# Designing a minibinder against a DUF1540 protein

The target is a DUF1540 domain-containing protein from Eubacteriales.

Target sequence: MPKLNCGVENCAYNAERCCCLGNINVDGSNNTEHTEGTCCNSFTEDSGAHNCSGVPAVDSEVDCQATNCTHNDNCKCHADSIEVVGNGACRCGETECSSFCKE

Starting binder: SIEEAQRARRQYEADQVKADSEEVLAEAKANGRSPETIDAIRELLRISEGYLEEAEAGDDSYEFLRPLKKAARPLREARELR

Predicted structure:
């Protein structure tokens, strides 16, 4: 399980740059060239109702559809750590995995 | 089919961007912004629309997400002016 540093501080599941979900879905494809071709499909804009309960996890299970990423094995991320960026996103597509690395 | 669901999801995000763009311009007019500010907003929204059309023409998540992110920047700038 990678360590997750989430910079999308307006996500309802973000607490202290960690994620409360424990499992996230990163979108992409088998021909993703750059980090801009990824996003966190688990993003939900925080409308003032914080959705975290308990202590946010440093590690997260990461399902990932960017199958040409060097860290991807069988649609799961095996990186030691990843970063998600896109603070102030209005929608999932404005977020991205900045740790994507093309094979 | 899975492909149809994925295309529908992408189109839904694109439609949300279009709705946001229309709202920004309408709000700027309702706020009584100067003609110069309205023109600046229109230009930013035109740039955003060009990228959004590129995203809508994309065949997969990479071809969609990359131009979608490019569309978001001028839209955010236009929103700051409204």
């Amino acid at each position: 399980m990678p360590k997750l540093n989430c910079g999308v501080e307006n996500c309802a599941y973000n607490a202290e740059r960690c994620c409360c979900l424990g499992n996230i879905n990163v979108d992409g494809s088998n021909n993703t060239e750059h980090t801009e071709g990824t996003c966190c499909n688990s993003f939900t804009e925080d409308s003032g109702a914080h959705n975290c309960s308990g202590v946010p996890a440093v590690d997260s299970e990461v399902d990932c559809q960017a199958t040409n990423c060097t860290h991807n094995d069988n649609c799961k991320c095996h990186a030691d750590s990843i970063e998600v960026v896109g603070n102030g996103a209005c929608r999932c597509g404005e977020t991205e995995c900045s740790s994507f690395c093309k094979e | 089919s899975i492909e149809e669901a994925q295309r529908a999801r992408r189109q839904y995000e694109a439609d949300q961007v279009k709705a946001d763009s229309e709202e920004v311009l309408a709000e700027a007019k309702a706020n009584g912004r100067s003609p110069e500010t309205i023109d600046a907003i229109r230009e930013l929204l035109r740039i955003s629309e060009g990228y959004l059309e590129e995203a809508e023409a994309g065949d997969d998540s990479y071809e969609f997400l990359r131009p979608l992110k490019k569309a978001a920047r001028p839209l955010r700038e236009a929103r700051e002016l409204r």

All structures and outcomes here are computational predictions, not measurements.

## Trial 1

Q: Binder D20, in helix 1, forms a salt bridge with target R91. Does D20G raise predicted binding?

A: It doesn't; it lowers it sharply, leaving no reliable pose. Glycine removes the charge pair and may also loosen the helix.

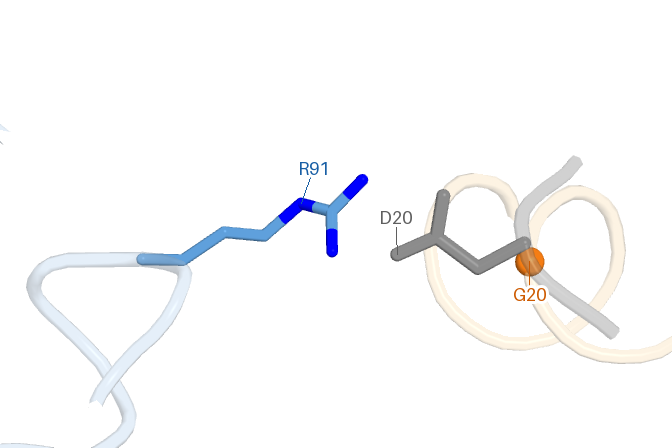
D20G near target R91, with the old side chain gray, the new one orange and target residues blue. Throughout, dashed lines are the polar contacts of just the one model drawn; the text follows the consensus of the predictions, so the two can differ.

## Trial 2

Q: Binder E13 grazes target R91–G93. In helix 3, Y62 rests on target T32, E33 and G37, L65 on G37–C39 and G93, and L68 on G93. Do E13K, Y62E, L65F and L68S together favour binding?

A: They disfavour it in the prediction. K13 pairs with target D27, E62 hydrogen-bonds to E33 and H34, and F65 packs against D27, but S68 only skims G93. Lost packing may outweigh the polar gains, though no substitution is isolated.

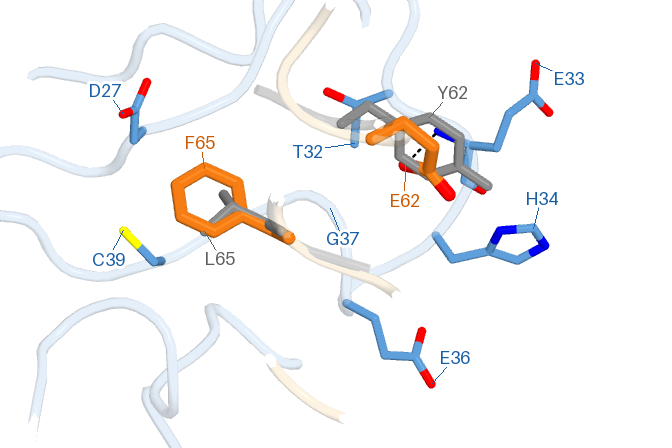
Y62E and L65F near target D27, E33, H34 and G37.

## Trial 3

Q: Binder D20 pairs with target R91, while Y62, L65 and L68 cover the patch around G37 and G93. How does combining D20I, Y62A, L65E and L68F compare with the running best?

A: It is predicted to underperform badly, with no credible complex. Losing both the salt bridge and nonpolar packing is a plausible cause.

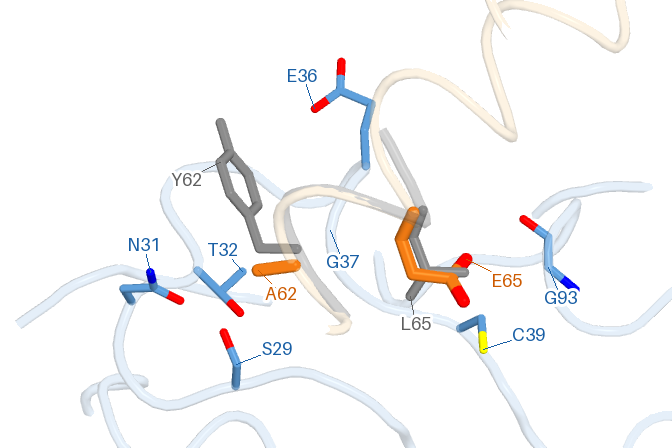
L65E and Y62A, overlaid on the earlier pose, near target T32, G37 and C39.

## Trial 4

Q: Binder Y62 lies against target T32, E33 and G37. What consequence does Y62F have?

A: Predicted binding becomes weaker. The ring moves to target D27 and G28, and binder D60 and S61 lose their hydrogen bonds, though others form elsewhere. The hydroxyl may help seat the ring.

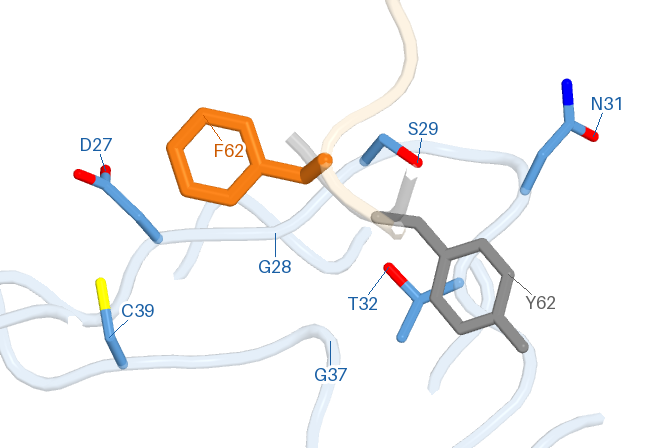
Y62F near target D27, G28, T32 and G37.

## Trial 5

Q: Binder Q16, in helix 1, only brushes target R91. Is Q16E an improvement?

A: Yes, a predicted improvement, and it joins the running best. E16 forms a salt bridge with R91, so the likely benefit is a second acid beside that positive charge.

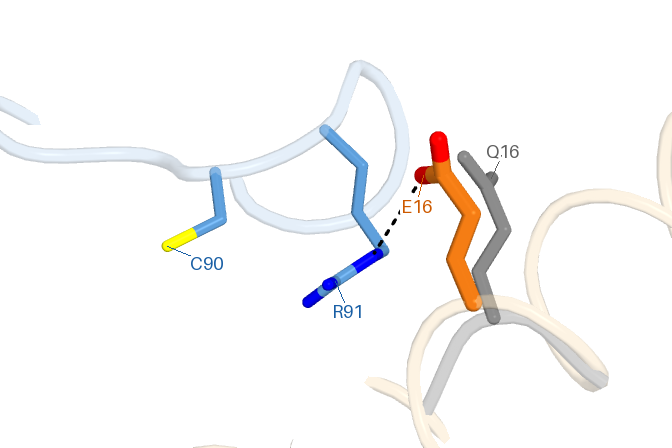
Q16E near target C90 and R91.

## Trial 6

Q: Binder R9 grazes target N41 and C92, and E63 grazes N31. L65 covers target G37–C39 and G93, and R66 leans on E36. Do R9S, E63N, L65E and R66L raise binding?

A: They don't; predicted binding plunges and the pose becomes uncertain. Burying a charge at position 65 could be costly, but the other substitutions may contribute.

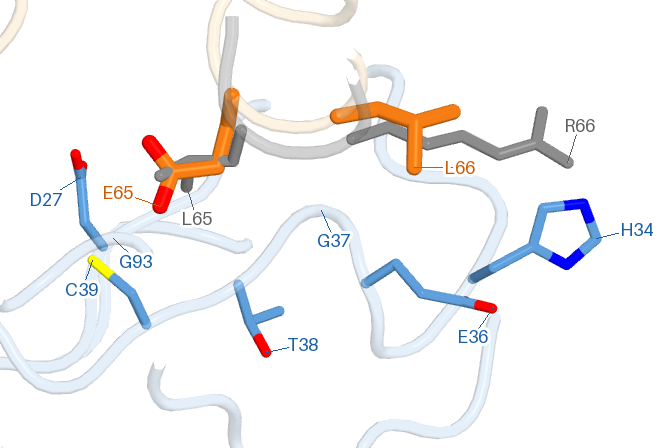
L65E and R66L, overlaid on the earlier pose, near target E36, G37 and C39.

## Trial 7

Q: Binder Y12, in helix 1, has no lasting target contact. Does Y12R favour or disfavour binding?

A: It does neither in the model. Arginine makes no steady contact either, which probably explains the tolerance.

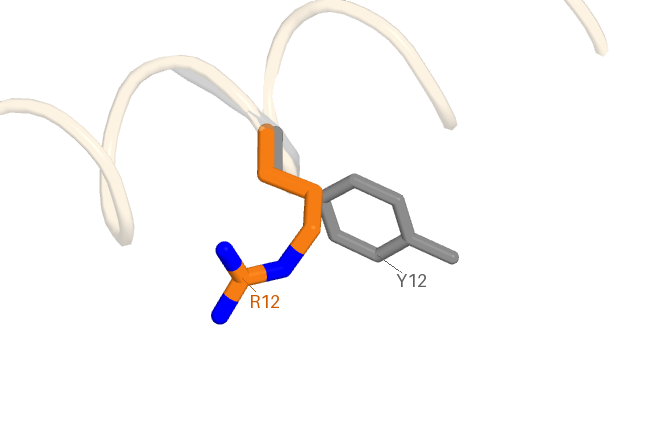
Y12R, with no target residue close enough to draw.

## Trial 8

Q: In the running best, binder E13 lies against target R91 and hydrogen-bonds to the C92 and G93 backbone. How does E13Y compare?

A: It is expected to underperform by a wide margin. Tyrosine hydrogen-bonds to target D27 and N41, but the pose shifts, breaking the E16 salt bridge and the D60 and S61 hydrogen bonds on the binder. The ring seems unable to replace glutamate's backbone grip.

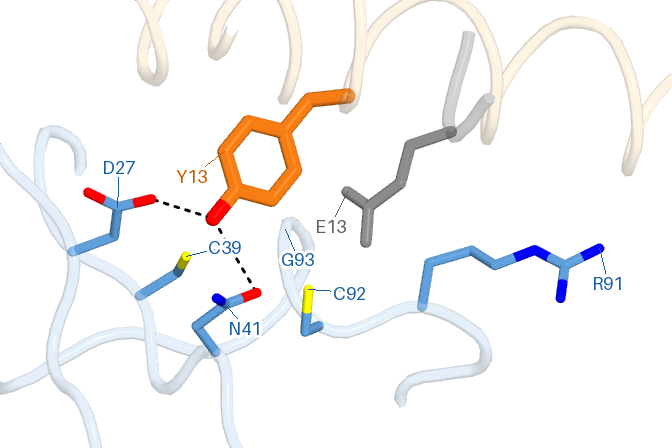
E13Y near target D27, N41, C92 and G93.

## Trial 9

Q: Binder D20 pairs with target R91. What consequence does D20E have?

A: Essentially none; predicted binding is unchanged. The salt bridge survives, suggesting that charge matters more than length here.

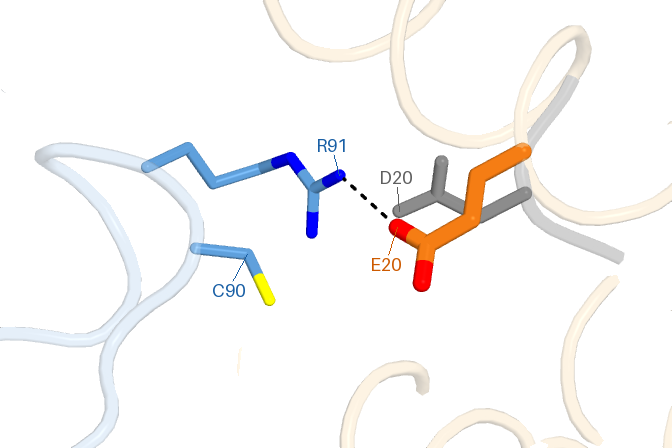
D20E near target C90 and R91.

## Trial 10

Q: Binder E63, in helix 3, sits just within reach of target N31. Is E63Q an improvement?

A: No, it's predicted to be on par. Glutamine touches N31 just as lightly, so the charge appears dispensable.

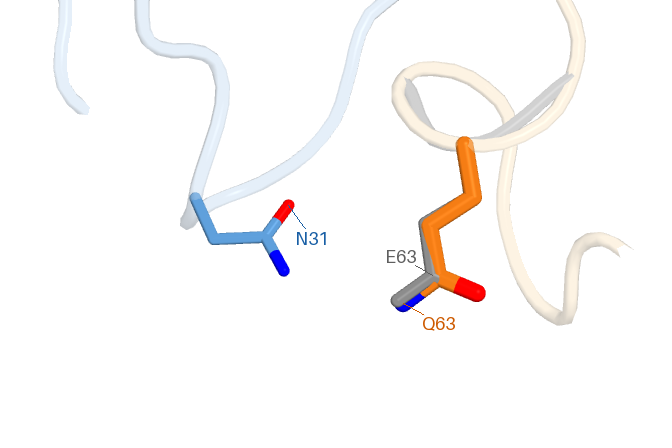
E63Q near target N31.

## Trial 11

Q: Does E63M, replacing that same glancing contact with target N31, raise binding?

A: It doesn't; computed binding is flat. Methionine makes no steady contact, consistent with a peripheral position.

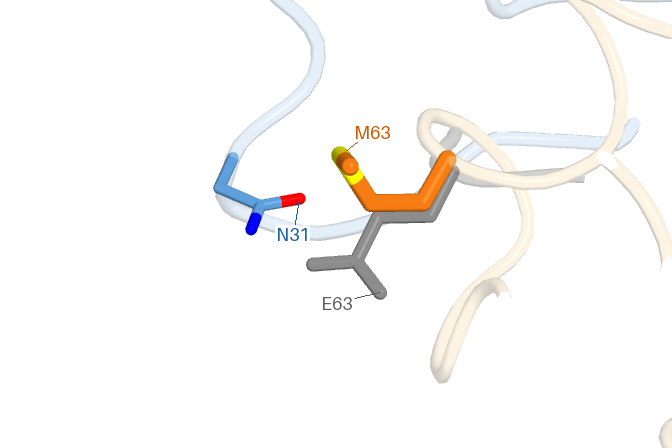
E63M near target N31.

## Trial 12

Q: Binder E13 holds the backbone of target C92 and G93. Does E13L favour or disfavour binding?

A: It strongly disfavours predicted binding. Leucine packs against C92 but its side chain cannot hydrogen-bond, and binder L65 and L68 slip off G93. As with tyrosine, losing the backbone anchor is the likely cost.

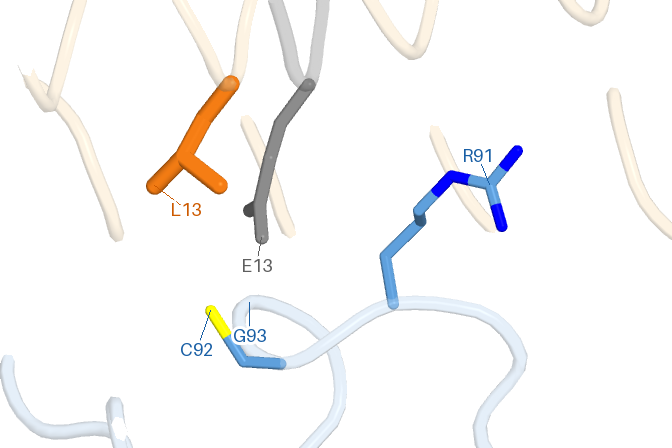
E13L near target R91, C92 and G93.

## Trial 13

Q: Binder S61, in helix 3, hydrogen-bonds to target D27 and touches G28. How does S61N compare with the running best?

A: It probably matches it, by the prediction. Asparagine keeps both contacts and adds a hydrogen bond to the G28 backbone, which apparently contributes little.

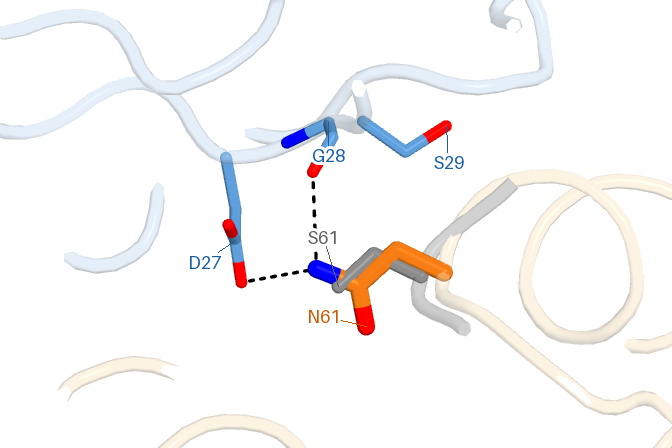
S61N near target D27, G28 and S29.

## Trial 14

Q: Binder L68 rests on target G93. What consequence does L68F have?

A: Predicted binding becomes much weaker, with no dependable pose. The larger ring may be hard to accommodate in this version of the binder.

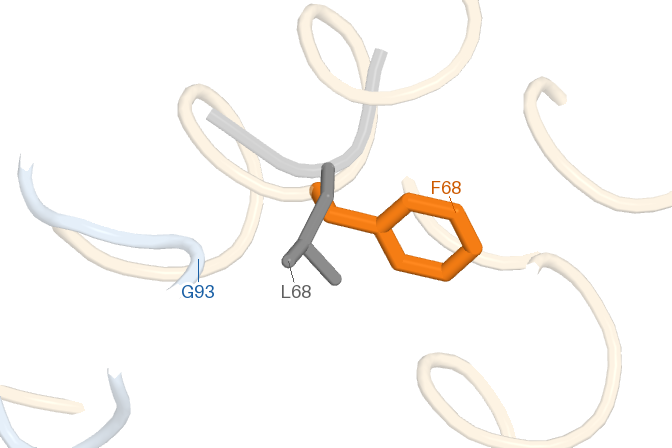
L68F near target G93.

## Trial 15

Q: Binder R9 grazes target N41 and C92, E23 and P67 make no steady contact, and L68 rests on G93. Is the combination of R9M, E23R, P67L and L68F an improvement?

A: Yes, it improves predicted binding, and all four carry forward. F68 packs against target R91 and G93, M9 grazes N41, and R23 and L67 make no steady contact. Binder Q6 and R76 gain hydrogen bonds, while E16 loses its salt bridge and S61 its hold on target D27.

Since L68F alone fares badly, its context evidently matters. Removing proline might let helix 3 accommodate the ring, but no variant isolates that effect.

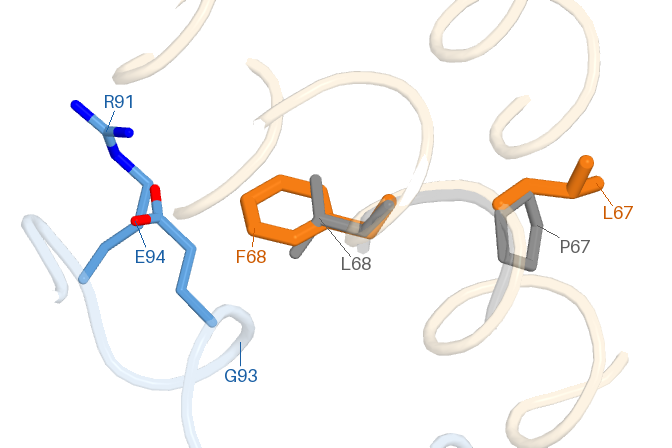
L68F and P67L near target R91, G93 and E94.

## Trial 16

Q: Binder M9 grazes target N41, loop residue D60 hydrogen-bonds to N31, and Y62 covers T32, E33 and G37. K69 hydrogen-bonds to the target backbone at E36, T38, G93 and T95. Do M9I, D60L, Y62Q and K69D raise binding?

A: They don't; predicted binding falls steeply, with no trustworthy pose. K69D is a natural suspect, since aspartate cannot donate those bonds and faces an acidic patch, but it is not tested alone.

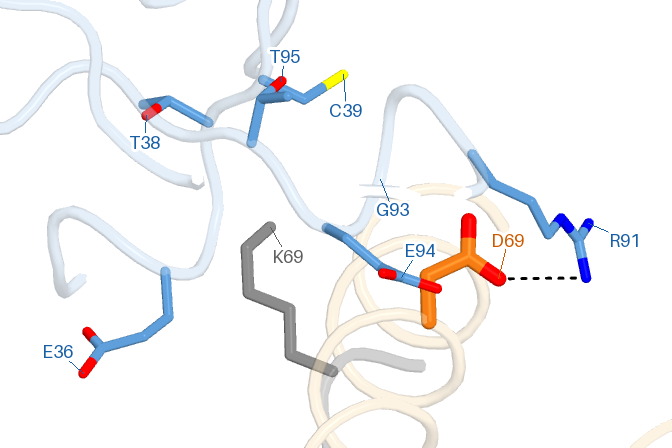
K69D near target E36, T38, G93 and T95.

## Trial 17

Q: Binder S61 now only skims target S29. Does S61H favour or disfavour binding?

A: It favours predicted binding and is kept. Histidine hydrogen-bonds to target D27 and packs against it, while binder Y62 gains contact with N31. The longer side chain likely recovers a partner that serine no longer reaches.

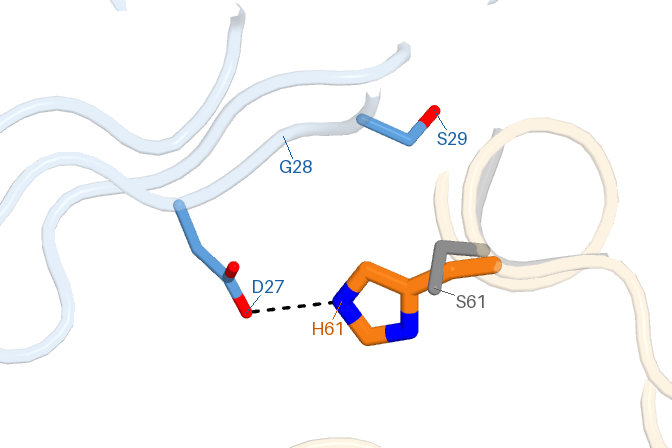
S61H near target D27, G28 and S29.

## What this target wants

The overall best design carries R9M, Q16E, E23R, S61H, P67L and L68F, and is predicted to bind far better than the start.

Final binder: SIEEAQRAMRQYEADEVKADSERVLAEAKANGRSPETIDAIRELLRISEGYLEEAEAGDDHYEFLRLFKKAARPLREARELR

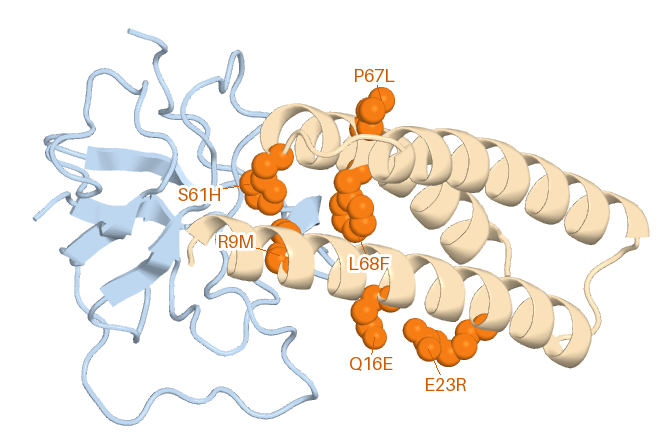
The final complex, with the target pale blue, the binder pale orange and changed side chains as orange spheres.

In binder helix 1, the predictions favour an acid of either length at 20 to pair with target R91, and glutamate at 13 to grip the backbone around G93. E16 helps when introduced, although its salt bridge is absent from the final model.

In helix 3, they favour tyrosine at 62 and a hydrogen-bonding side chain at 61 that reaches target D27, here histidine. The best design also keeps leucine at 65 over target G37–C39 and lysine at 69 among backbone carbonyls, though both are only ever changed in groups. Binder Q6, D60 and R76 add polar contacts with target D27, N31 and E94, respectively. Positions 12 and 63 tolerate the substitutions tried.

The predictions argue against glycine at 20, leucine or tyrosine at 13, phenylalanine at 62 and, less certainly, acids at 65 or 69. They favour phenylalanine at 68 only in the company of its partner substitutions.